# What a nanobody needs to hold a bacteriocin immunity protein

The surface at stake here is mostly helical. Greasy patches sit beside charged and polar side chains, and loops along one edge add polar groups and exposed backbone. The target is a bacteriocin immunity protein from Lactiplantibacillus, and the sequence shown may be only one of its domains. Proteins of this family protect bacteria from bacteriocins, the toxins bacteria use against their competitors.

Target sequence: MSATLKTRLAAKNTIQELLQRLLRRPAPSVELLDIIDVLTEINQKIDTTNEPAVIVTHLVAYIRCTASGGQVVFNRDELSLITQLSEFGHLASQVNQDRTDSADKAQFYGCFEAIPRH

The binder is a nanobody, a single antibody domain that reaches its target mainly through three loops, CDR1, CDR2 and CDR3. Residues are numbered sequentially along each chain.

Starting nanobody: EVQLVESGGGLVQPGGSLRLSCAASGSISGDHIDAWYRQAPGKGRELVAGIYNGIFTFYADSVKGRFTISRDNAKNTLYLQMNSLRPEDTAVYYCAFVQFFREEGTAEDYWGQGTLVTVSS

A model of the two together, with the target as the first chain:
């Protein structure tokens, strides 16, 4: 079993757990809905990406940055899962820091994919 | 504990520049955000710019292209370069540091006391 497959499986399980918890929240803010959309998208794309640690690193950055700007507050279990995803992302060997706004939702969607809006 | 001290605020004319500094005491490691917030009189505190784990930057729309956040790890200091300043940038600017802990499931935040920036002709 390759290191890429192990990282993919562990990250997907953690993404799914976080997603299930966030989906149960009542009256989500626009920012939380954006985070849920991105988690849903990455939950699908992590199955086939060649660089699961890289996609997870960008996912965690998006969650942290969007929560900071939108005052989204996570409970203890949610924070633990997000930090666990950060640890999976530490396996990424190269990250291009110069070309993206880390809070830009569009970075997770291809040019032909519809971006959910709230 | 981490203590944060801001400096570099002052009075500047519109179109001018200022560089804010935030010196941190104590160890900064692990999963974290460094950020600048600001609060204008009679308004709530708002995010200006941040860096996640020293790599991933983000900016409020109102400052994109004019402000640049950066960090000097050797000096344990966070910077905000503010260019093309406008009267609406007048506010108290606060340095913030947030650290995340997996086992506790917590986020601990630290704030400076603020530095006043006044943009006026």
């Amino acid at each position: 079993m390759s290191a890429t497959l192990k990282t993919r499986l562990a990250a997907k399980n953690t993404i799914q757990e976080l997603l299930q918890r966030l989906l149960r929240r009542p009256a989500p803010s626009v920012e939380l809905l954006d985070i849920i959309d991105v988690l849903t998208e990455i939950n699908q794309k992590i199955d086939t990406t060649n660089e699961p640690a890289v996609i997870v690193t960008h996912l965690v950055a998006y969650i942290r940055c969007t929560a900071s700007g939108g005052q989204v507050v996570f409970n203890r279990d949610e924070l633990s899962l997000i930090t666990q995803l950060s640890e999976f992302g530490h396996l990424a060997s190269q990250v291009n820091q110069d070309r993206t706004d880390s809070a830009d939702k569009a970075q997770f969607y291809g040019c032909f994919e519809a971006i959910p809006r709230h | 504990e981490v203590q944060l001290v801001e400096s570099g605020g002052g009075l500047v004319q519109p179109g001018g520049s200022l560089r804010l500094s935030c010196a941190a005491s104590g160890s900064i490691s692990g999963d974290h955000i460094d950020a600048w917030y600001r609060q204008a009189p009679g308004k709530g505190r708002e995010l200006v710019a941040g860096i996640y784990n020293g790599i991933f930057t983000f900016y409020a729309d109102s400052v994109k292209g004019r402000f640049t956040i950066s960090r000097d790890n050797a000096k344990n200091t966070l910077y905000l370069q503010m260019n093309s300043l406008r009267p609406e940038d007048t506010a108290v600017y606060y340095c913030a540091f947030v650290q995340f802990f997996r086992e506790e499931g917590t986020a601990e935040d630290y704030w400076g006391q603020g530095t006043l920036v006044t943009v006026s002709s």

Everything below, structures and outcomes alike, was computed by a model that scores predicted interfaces; nothing was measured.

In the starting model, CDR1 placed the binder's Asp31 against the target's Arg64 in a salt bridge, with a hydrogen bond to Ser86. CDR2 laid Tyr52, Phe56 and Phe58 across a groove lined by the target's Thr57, Val60, Ala61, Cys65 and Ser68, while the backbone of binder Thr57 hydrogen-bonded to the target's Ser102. In CDR3, Phe100 lay against Arg64 and Leu79, and Arg102 formed a salt bridge with Glu87.

Each trial mutated the template, meaning the best design so far, and a variant replaced it only by ranking higher.

## Trial 1: G105S

G105S, in CDR3, ranked far lower than the template, which stayed in place. Gly105 had lain lightly against the target's Arg76, Leu79 and Ser80; Ser105 had no steady contact. Losses spread further, as binder residues Ile33, Leu47 and Phe58 let go of Arg64, Gly69 and Ser68. Glycine has no side chain, so even serine's small one may have been too much here.

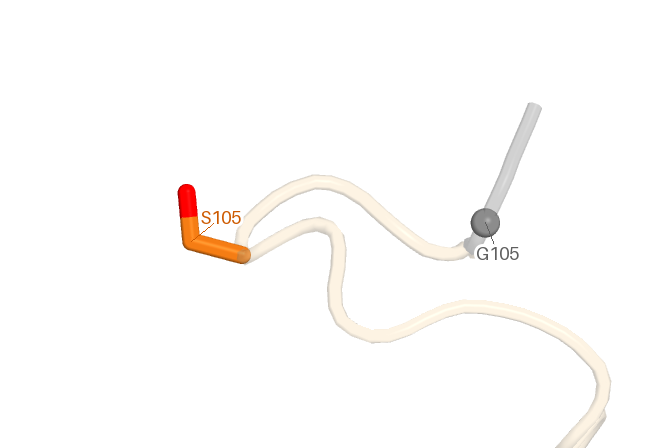
G105S, with the old binder laid onto the new pose; the old side chain is gray and the new one orange, target residues would be blue, and none is close enough to be drawn. These views use one predicted model apiece and draw its polar contacts as dashes; the text goes by what most predictions agree on, which may be fewer bonds.

## Trial 2: Y52N/R102K/E104Q

Y52N/R102K/E104Q was computed to be strongly unfavorable, and the template was kept. Tyr52 in CDR2 had covered the target's Val60, Ala61 and Arg64. In CDR3, Arg102 had paired with Glu87, and the backbone of Glu104 had hydrogen-bonded to Arg76. The model found no dependable placement for the variant, so its new contacts can't be read. Asparagine is smaller than tyrosine and not aromatic, which may have hurt, but the three mutations can't be separated.

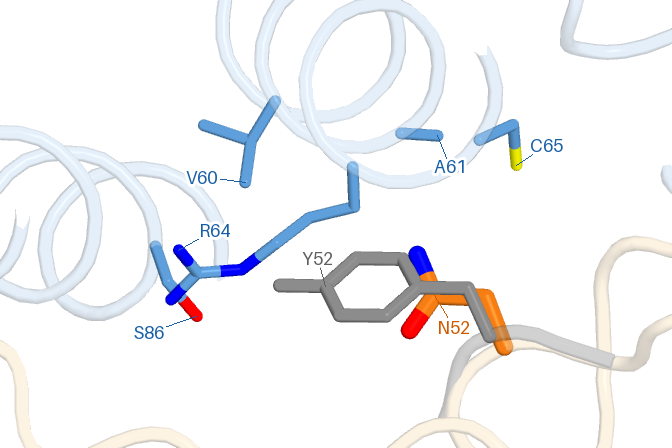
Y52N, with the variant laid onto the earlier design's pose, near the target's Val60, Ala61, Arg64, Cys65 and Ser86.

## Trial 3: D31N

With D31N, in CDR1, predicted binding was greatly reduced, so the template did not change. Asp31 had made the salt bridge to the target's Arg64 and the hydrogen bond to Ser86. Asparagine is close to aspartate in size but carries no charge, and the model no longer settled on a trustworthy pose. The likely reason is the lost negative charge opposite Arg64.

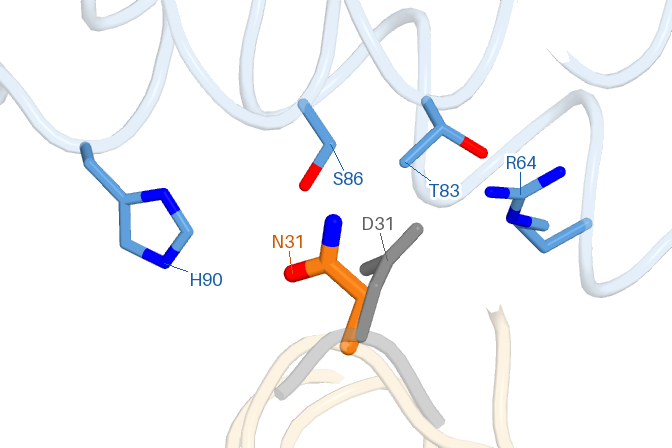
D31N, with the variant laid onto the earlier design's pose, near the target's Arg64, Thr83, Ser86 and His90.

## Trial 4: F58I/E104M/G105S

F58I/E104M/G105S ranked far lower, and the template carried on unaltered. Phe58, in CDR2, had rested on the target's Cys65 and Ser68; Glu104 and Gly105, in CDR3, had sat near Arg76. No reliable pose emerged to show what replaced those contacts. G105S had already been strongly unfavorable alone, so it may account for much of this drop, but the shares of the other two remain unknown.

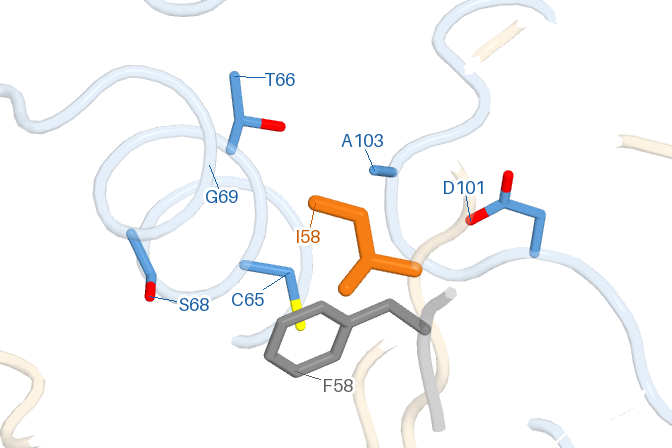
F58I, near the target's Cys65, Thr66, Ser68, Gly69, Asp101 and Ala103.

## Trial 5: D31F

D31F was computed to be highly unfavorable, leaving the template as it was. This put a large aromatic ring where Asp31 had paired with the target's Arg64 and bonded to Ser86. Once again the model offered no placement worth interpreting. Phenylalanine, like asparagine before it, cannot supply a negative charge, and that shared lack is the simplest explanation.

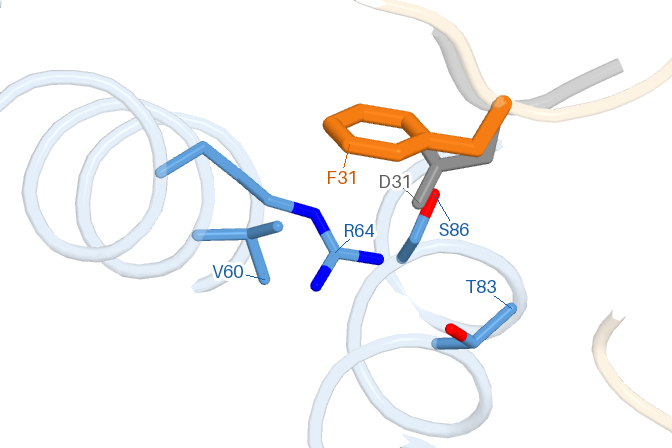
D31F, with the variant laid onto the earlier design's pose, near the target's Val60, Arg64, Thr83 and Ser86.

## Trial 6: F58I

F58I on its own ranked plainly lower, though the fall was smaller than those before it; the template held. Ile58 kept the target's Cys65 and reached Tyr62 and Ala103, but gave up Ser68. Elsewhere, binder Phe56 gained His58, while Asp31 lost its hydrogen bond to Ser86 and Ile55 its contact with Gln97. Isoleucine is greasy but smaller and not aromatic, so it probably filled this spot less well.

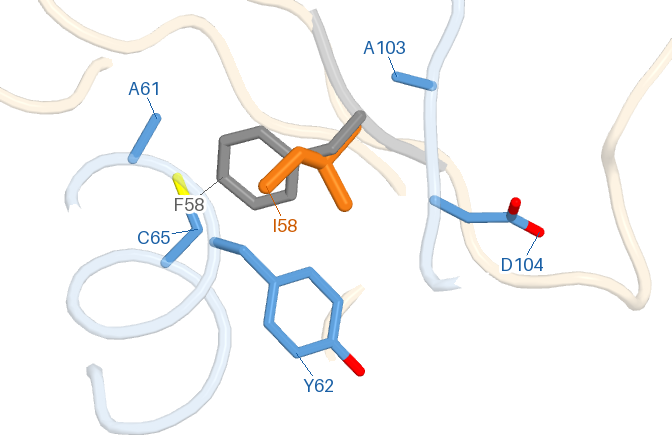
F58I, with the old binder laid onto the new pose, near the target's Ala61, Tyr62, Cys65, Ala103 and Asp104.

## Trial 7: F56Y

F56Y, in CDR2, left predicted binding essentially unchanged, and the template was not replaced. Tyr56 still lay on the target's Thr57 and Ala61 but no longer on Val95. Three other contacts also went: Tyr52 with Val60, a backbone hydrogen bond from binder Thr57 to Ser102, and the one from Glu104 to Arg76. Tyrosine keeps the aromatic ring, which may be why the variant held its rank despite those losses.

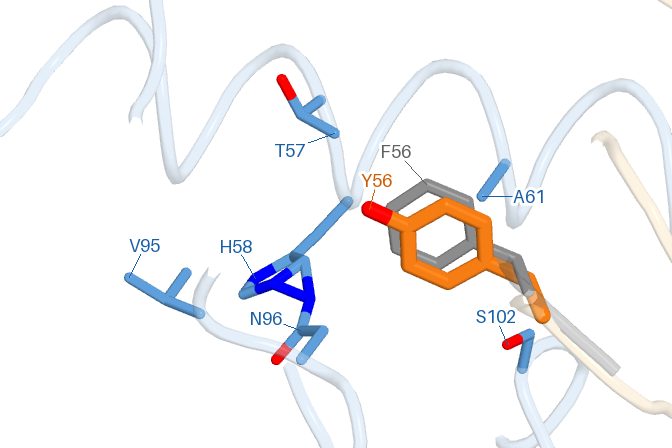
F56Y, near the target's Thr57, His58, Ala61, Val95, Asn96 and Ser102.

## Trial 8: T57L/F58Y/F101W

T57L/F58Y/F101W ranked far lower, so the template was retained. In CDR2, binder Thr57 had bonded to the target's Ser102 through its backbone, and Phe58 had covered Cys65 and Ser68. Phe101, in CDR3, had only grazed Thr83. The model gave no dependable pose. Leucine and tryptophan add bulk and tyrosine adds a polar hydroxyl, any of which could have disturbed the fit; the trial can't say which did.

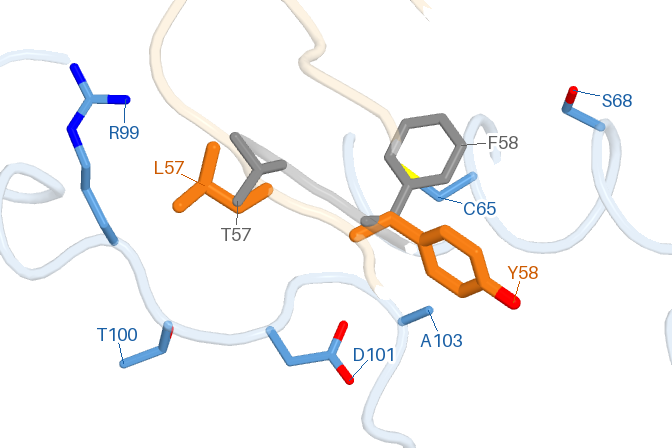
T57L and F58Y, near the target's Cys65, Ser68, Arg99, Thr100, Asp101 and Ala103.

## Trial 9: A107Q

A107Q, in CDR3, improved predicted binding and became the new template. The contacts don't explain why. Ala107 had made only light contact with the target's Leu79, and so did Gln107, while the backbone hydrogen bond from Glu104 to Arg76 disappeared. In the new template's model, Asp31 also hydrogen-bonded to His90, in addition to its bonds with Arg64 and Ser86.

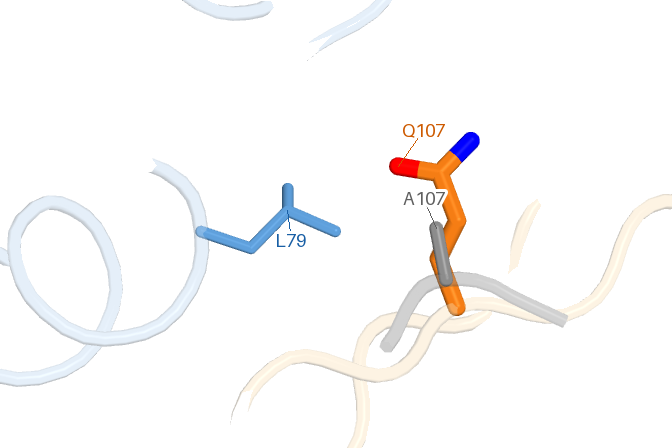
A107Q, near the target's Leu79.

## Trial 10: D31T/F56H/G105Y

D31T/F56H/G105Y greatly reduced predicted binding, and the A107Q template stayed. Thr31 merely brushed the target's Arg64, with the salt bridge gone. His56 gave up Thr57, Ala61, Val95 and Ser102 for Gln97 alone, whereas Tyr105 gained Ser80 and Thr83. Binder Tyr52 traded Val60 for Cys65, binder Thr57 lost a backbone bond to Ser102, and Phe58 lost Ser68. Losing the charge at 31 fits the earlier trials, but histidine and tyrosine may have contributed too.

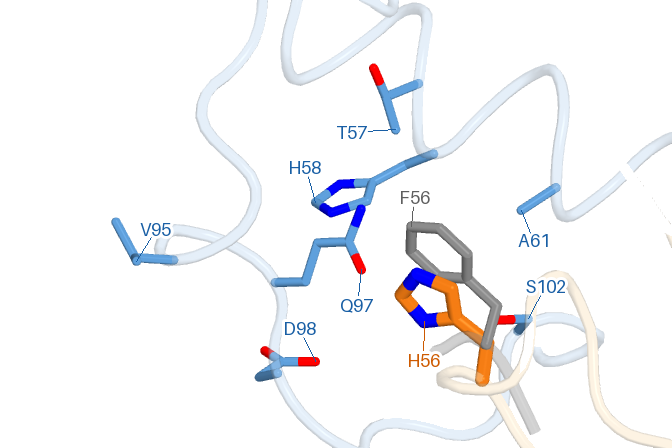
F56H, near the target's Thr57, His58, Ala61, Val95, Gln97, Asp98 and Ser102.

## Trial 11: D34M/T57A/E104S

D34M/T57A/E104S ranked higher, and all three mutations passed into the template. Position 34, in CDR1, had no steady target contact before or after. Ala57 kept both hydrogen bonds with the target's Ser102, as expected for bonds made by the binder's backbone. Ser104 touched Arg76 more lightly than Glu104 had, and Tyr52 exchanged Val60 for Cys65. None of this accounts for the gain, and it can't be assigned to any one mutation.

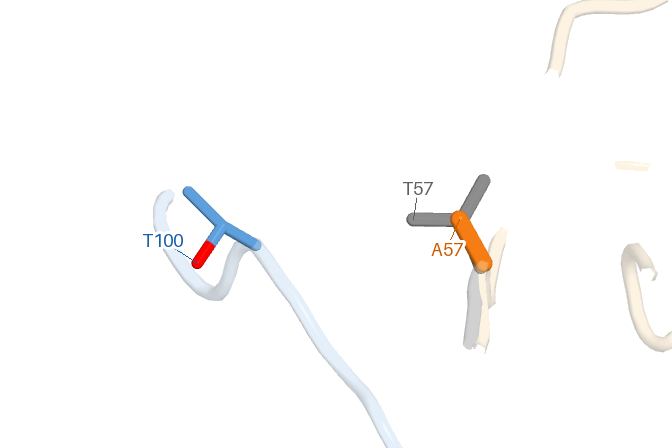
T57A, near the target's Thr100.

## Trial 12: A57S/V98K/F101D

A57S/V98K/F101D made no real difference to predicted binding, so the template stood. Ser57 preserved the backbone bonds to the target's Ser102. In CDR3, Lys98 gained a contact with Ser68 where Val98 had none, and Asp101 skimmed Thr83 much as Phe101 had. Lysine's longer side chain plausibly explains the new contact, but it brought no predicted benefit in this combination.

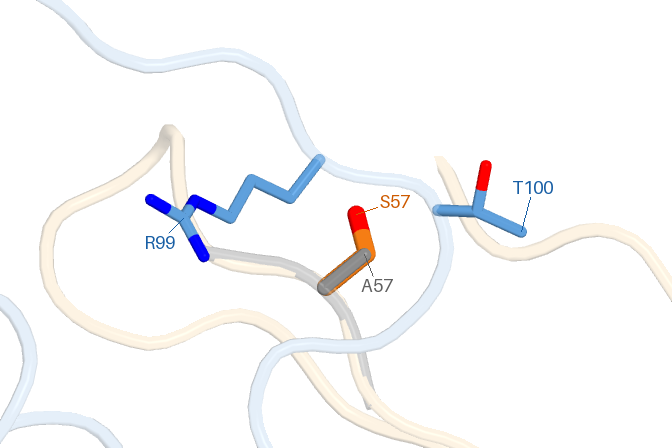
A57S, near the target's Arg99 and Thr100.

## Trial 13: A57S

A57S alone was computed to be neutral, and the template kept Ala57. Both hydrogen bonds to the target's Ser102 survived. They come from the binder's backbone, so it makes sense that swapping one small side chain for another mattered little.

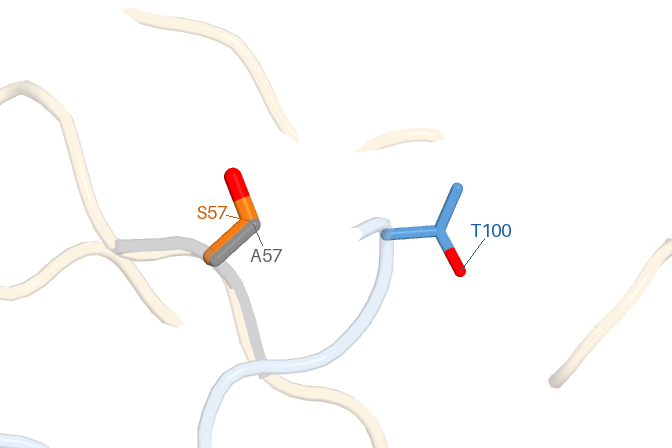
A57S, near the target's Thr100.

## Trial 14: Y59A

Y59A, at the end of CDR2, ranked level with the template, which was not replaced. Tyr59 had only skirted the target's Thr100 and Asp101, and Ala59 still touched Asp101. Nearby, the binder's Lys64, a framework residue, gained packing against Asp101. Since the tyrosine had contributed so little contact, its removal probably cost little.

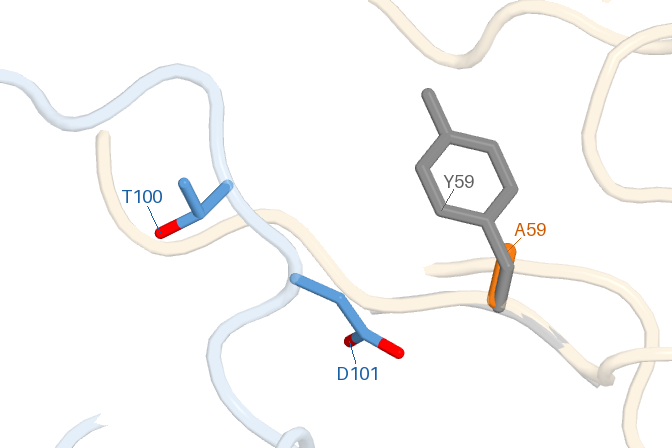
Y59A, near the target's Thr100 and Asp101.

## Trial 15: I33D

I33D, in CDR1, ranked far lower, and the template remained. Ile33 had rested against the target's Arg64; Asp33 only grazed it, and the whole binder shifted. Hydrogen bonds from Asp31 to His90, from the Tyr37 side chain to the backbone of Ser68, and from the Arg45 backbone to Gln71 were all lost. Opposite charge near Arg64 did not rescue this spot, perhaps because a greasy side chain had been replaced by a charged one.

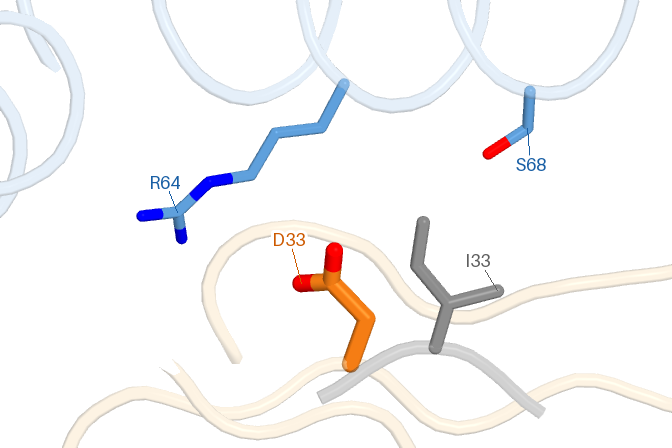
I33D, near the target's Arg64 and Ser68.

## Trial 16: F100P

F100P, in CDR3, was computed to be severely unfavorable, so the template was unaffected. Phe100 had covered the target's Arg64; Pro100 only brushed Leu79. The same three hydrogen bonds vanished as with I33D. Tyr52 regained Val60 and Glu103 formed a salt bridge with Arg76, without making up the loss. Proline is smaller, lacks an aromatic ring and stiffens the backbone, and any of these may be to blame.

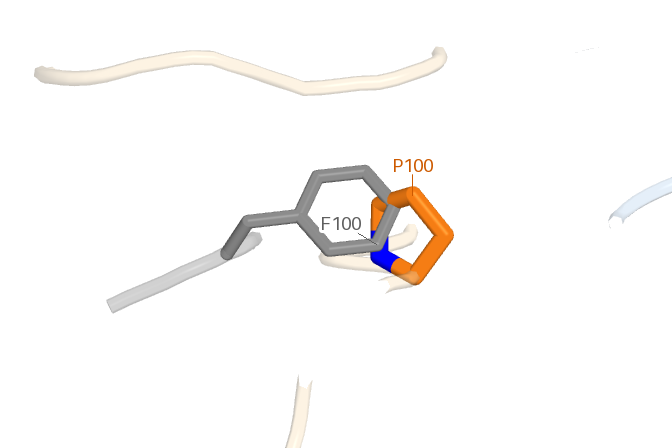
F100P, with the old binder laid onto the new pose; no target residue is close enough to be drawn.

## Trial 17: I55T

I55T, in CDR2, left predicted binding where it was, and the template kept Ile55. Both isoleucine and threonine lay against the target's Gln97. Gln97 is polar with a partly greasy stem, so it can plausibly accept either side chain.

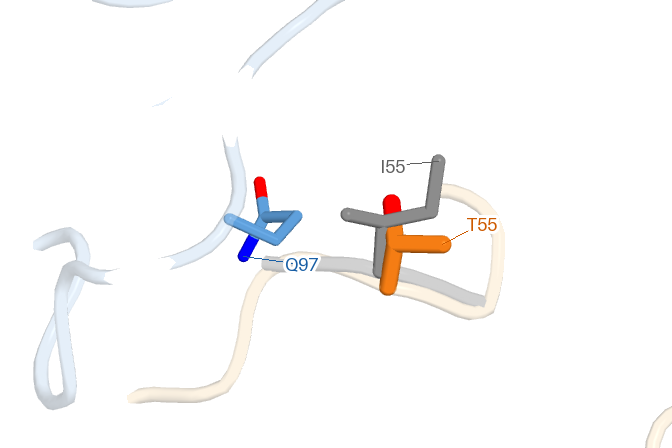
I55T, near the target's Gln97.

## Trial 18: D31S/R102S/S104G

D31S/R102S/S104G ranked far lower, and the template was left alone. Ser31 and Ser102 lost the salt bridges to the target's Arg64 and Glu87, keeping only faint contact. Gly104 stayed lightly against Arg76, and Tyr52 let go of Cys65. Removing two charges that faced opposite charges is the likely cause, though the trial doesn't divide the loss between them.

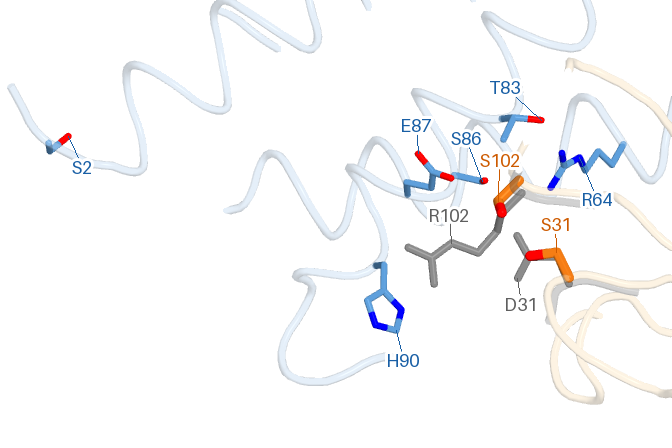
D31S and R102S, near the target's Ser2, Arg64, Thr83, Ser86, Glu87 and His90.

## Trial 19: S104E

S104E, in CDR3, gave unchanged predicted binding, so the template kept Ser104. Glu104 touched the target's Arg76 as lightly as serine had, and Tyr52 lost Cys65. With no salt bridge formed, glutamate's charge apparently brought little advantage here.

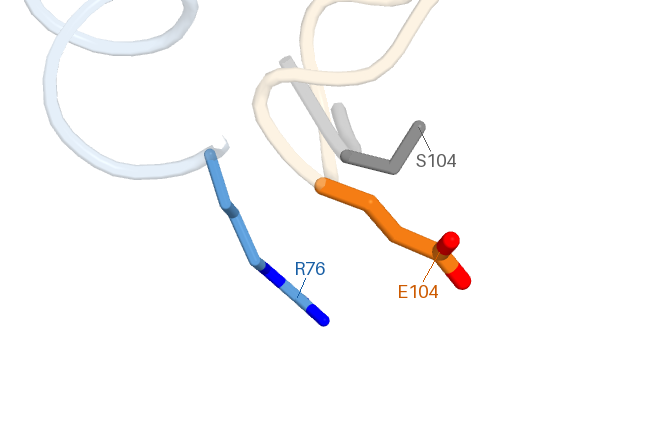
S104E, near the target's Arg76.

## The final design

The best design was the template from trial 11, which carries D34M/T57A/E104S/A107Q relative to the start and ranked higher than it.

Final nanobody: EVQLVESGGGLVQPGGSLRLSCAASGSISGDHIMAWYRQAPGKGRELVAGIYNGIFAFYADSVKGRFTISRDNAKNTLYLQMNSLRPEDTAVYYCAFVQFFRESGTQEDYWGQGTLVTVSS

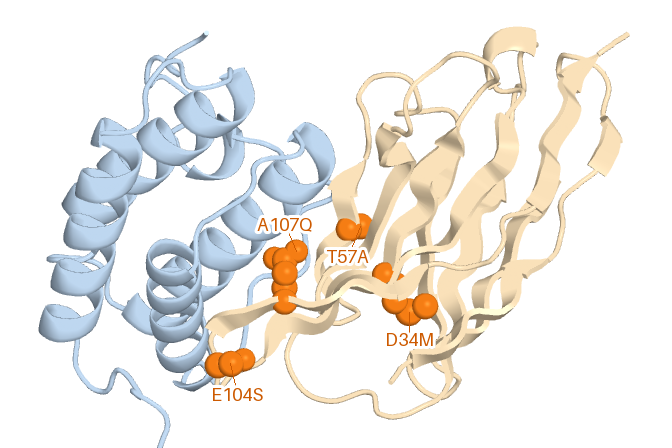
The whole final complex, with the target pale blue, the binder pale orange, and the side chains that differ from the start shown as orange spheres.

## What this target wants from a binder

The predictions favor, above all, a negative charge at binder position 31, facing the target's Arg64. Asparagine and phenylalanine each failed there alone, and threonine and serine appeared only in variants that ranked far lower. A positive charge at 102, facing Glu87, also looks valuable, though it was never tested alone.

Around these charges, the predictions favor greasy and aromatic side chains: isoleucine rather than aspartate at 33, and phenylalanine at 58, where isoleucine ranked lower. At 56 either phenylalanine or tyrosine serves. Phenylalanine at 100 is far better than proline, the only alternative tried. Tyrosine at 52 covers the groove well, but its replacement was tested only in company.

Position 57 needs its backbone near the target's Ser102 more than any particular small side chain; leucine appeared only in a losing combination. Glycine is the safest choice at 105. Positions 55, 59 and 104 tolerated the single changes tried. Glutamine at 107 was favorable for reasons the contacts don't show.

What to avoid, then, is neutralizing position 31, putting a charge at 33, or adding a side chain at 105. Extra contacts alone are a poor guide, since several variants gained some and still ranked no higher.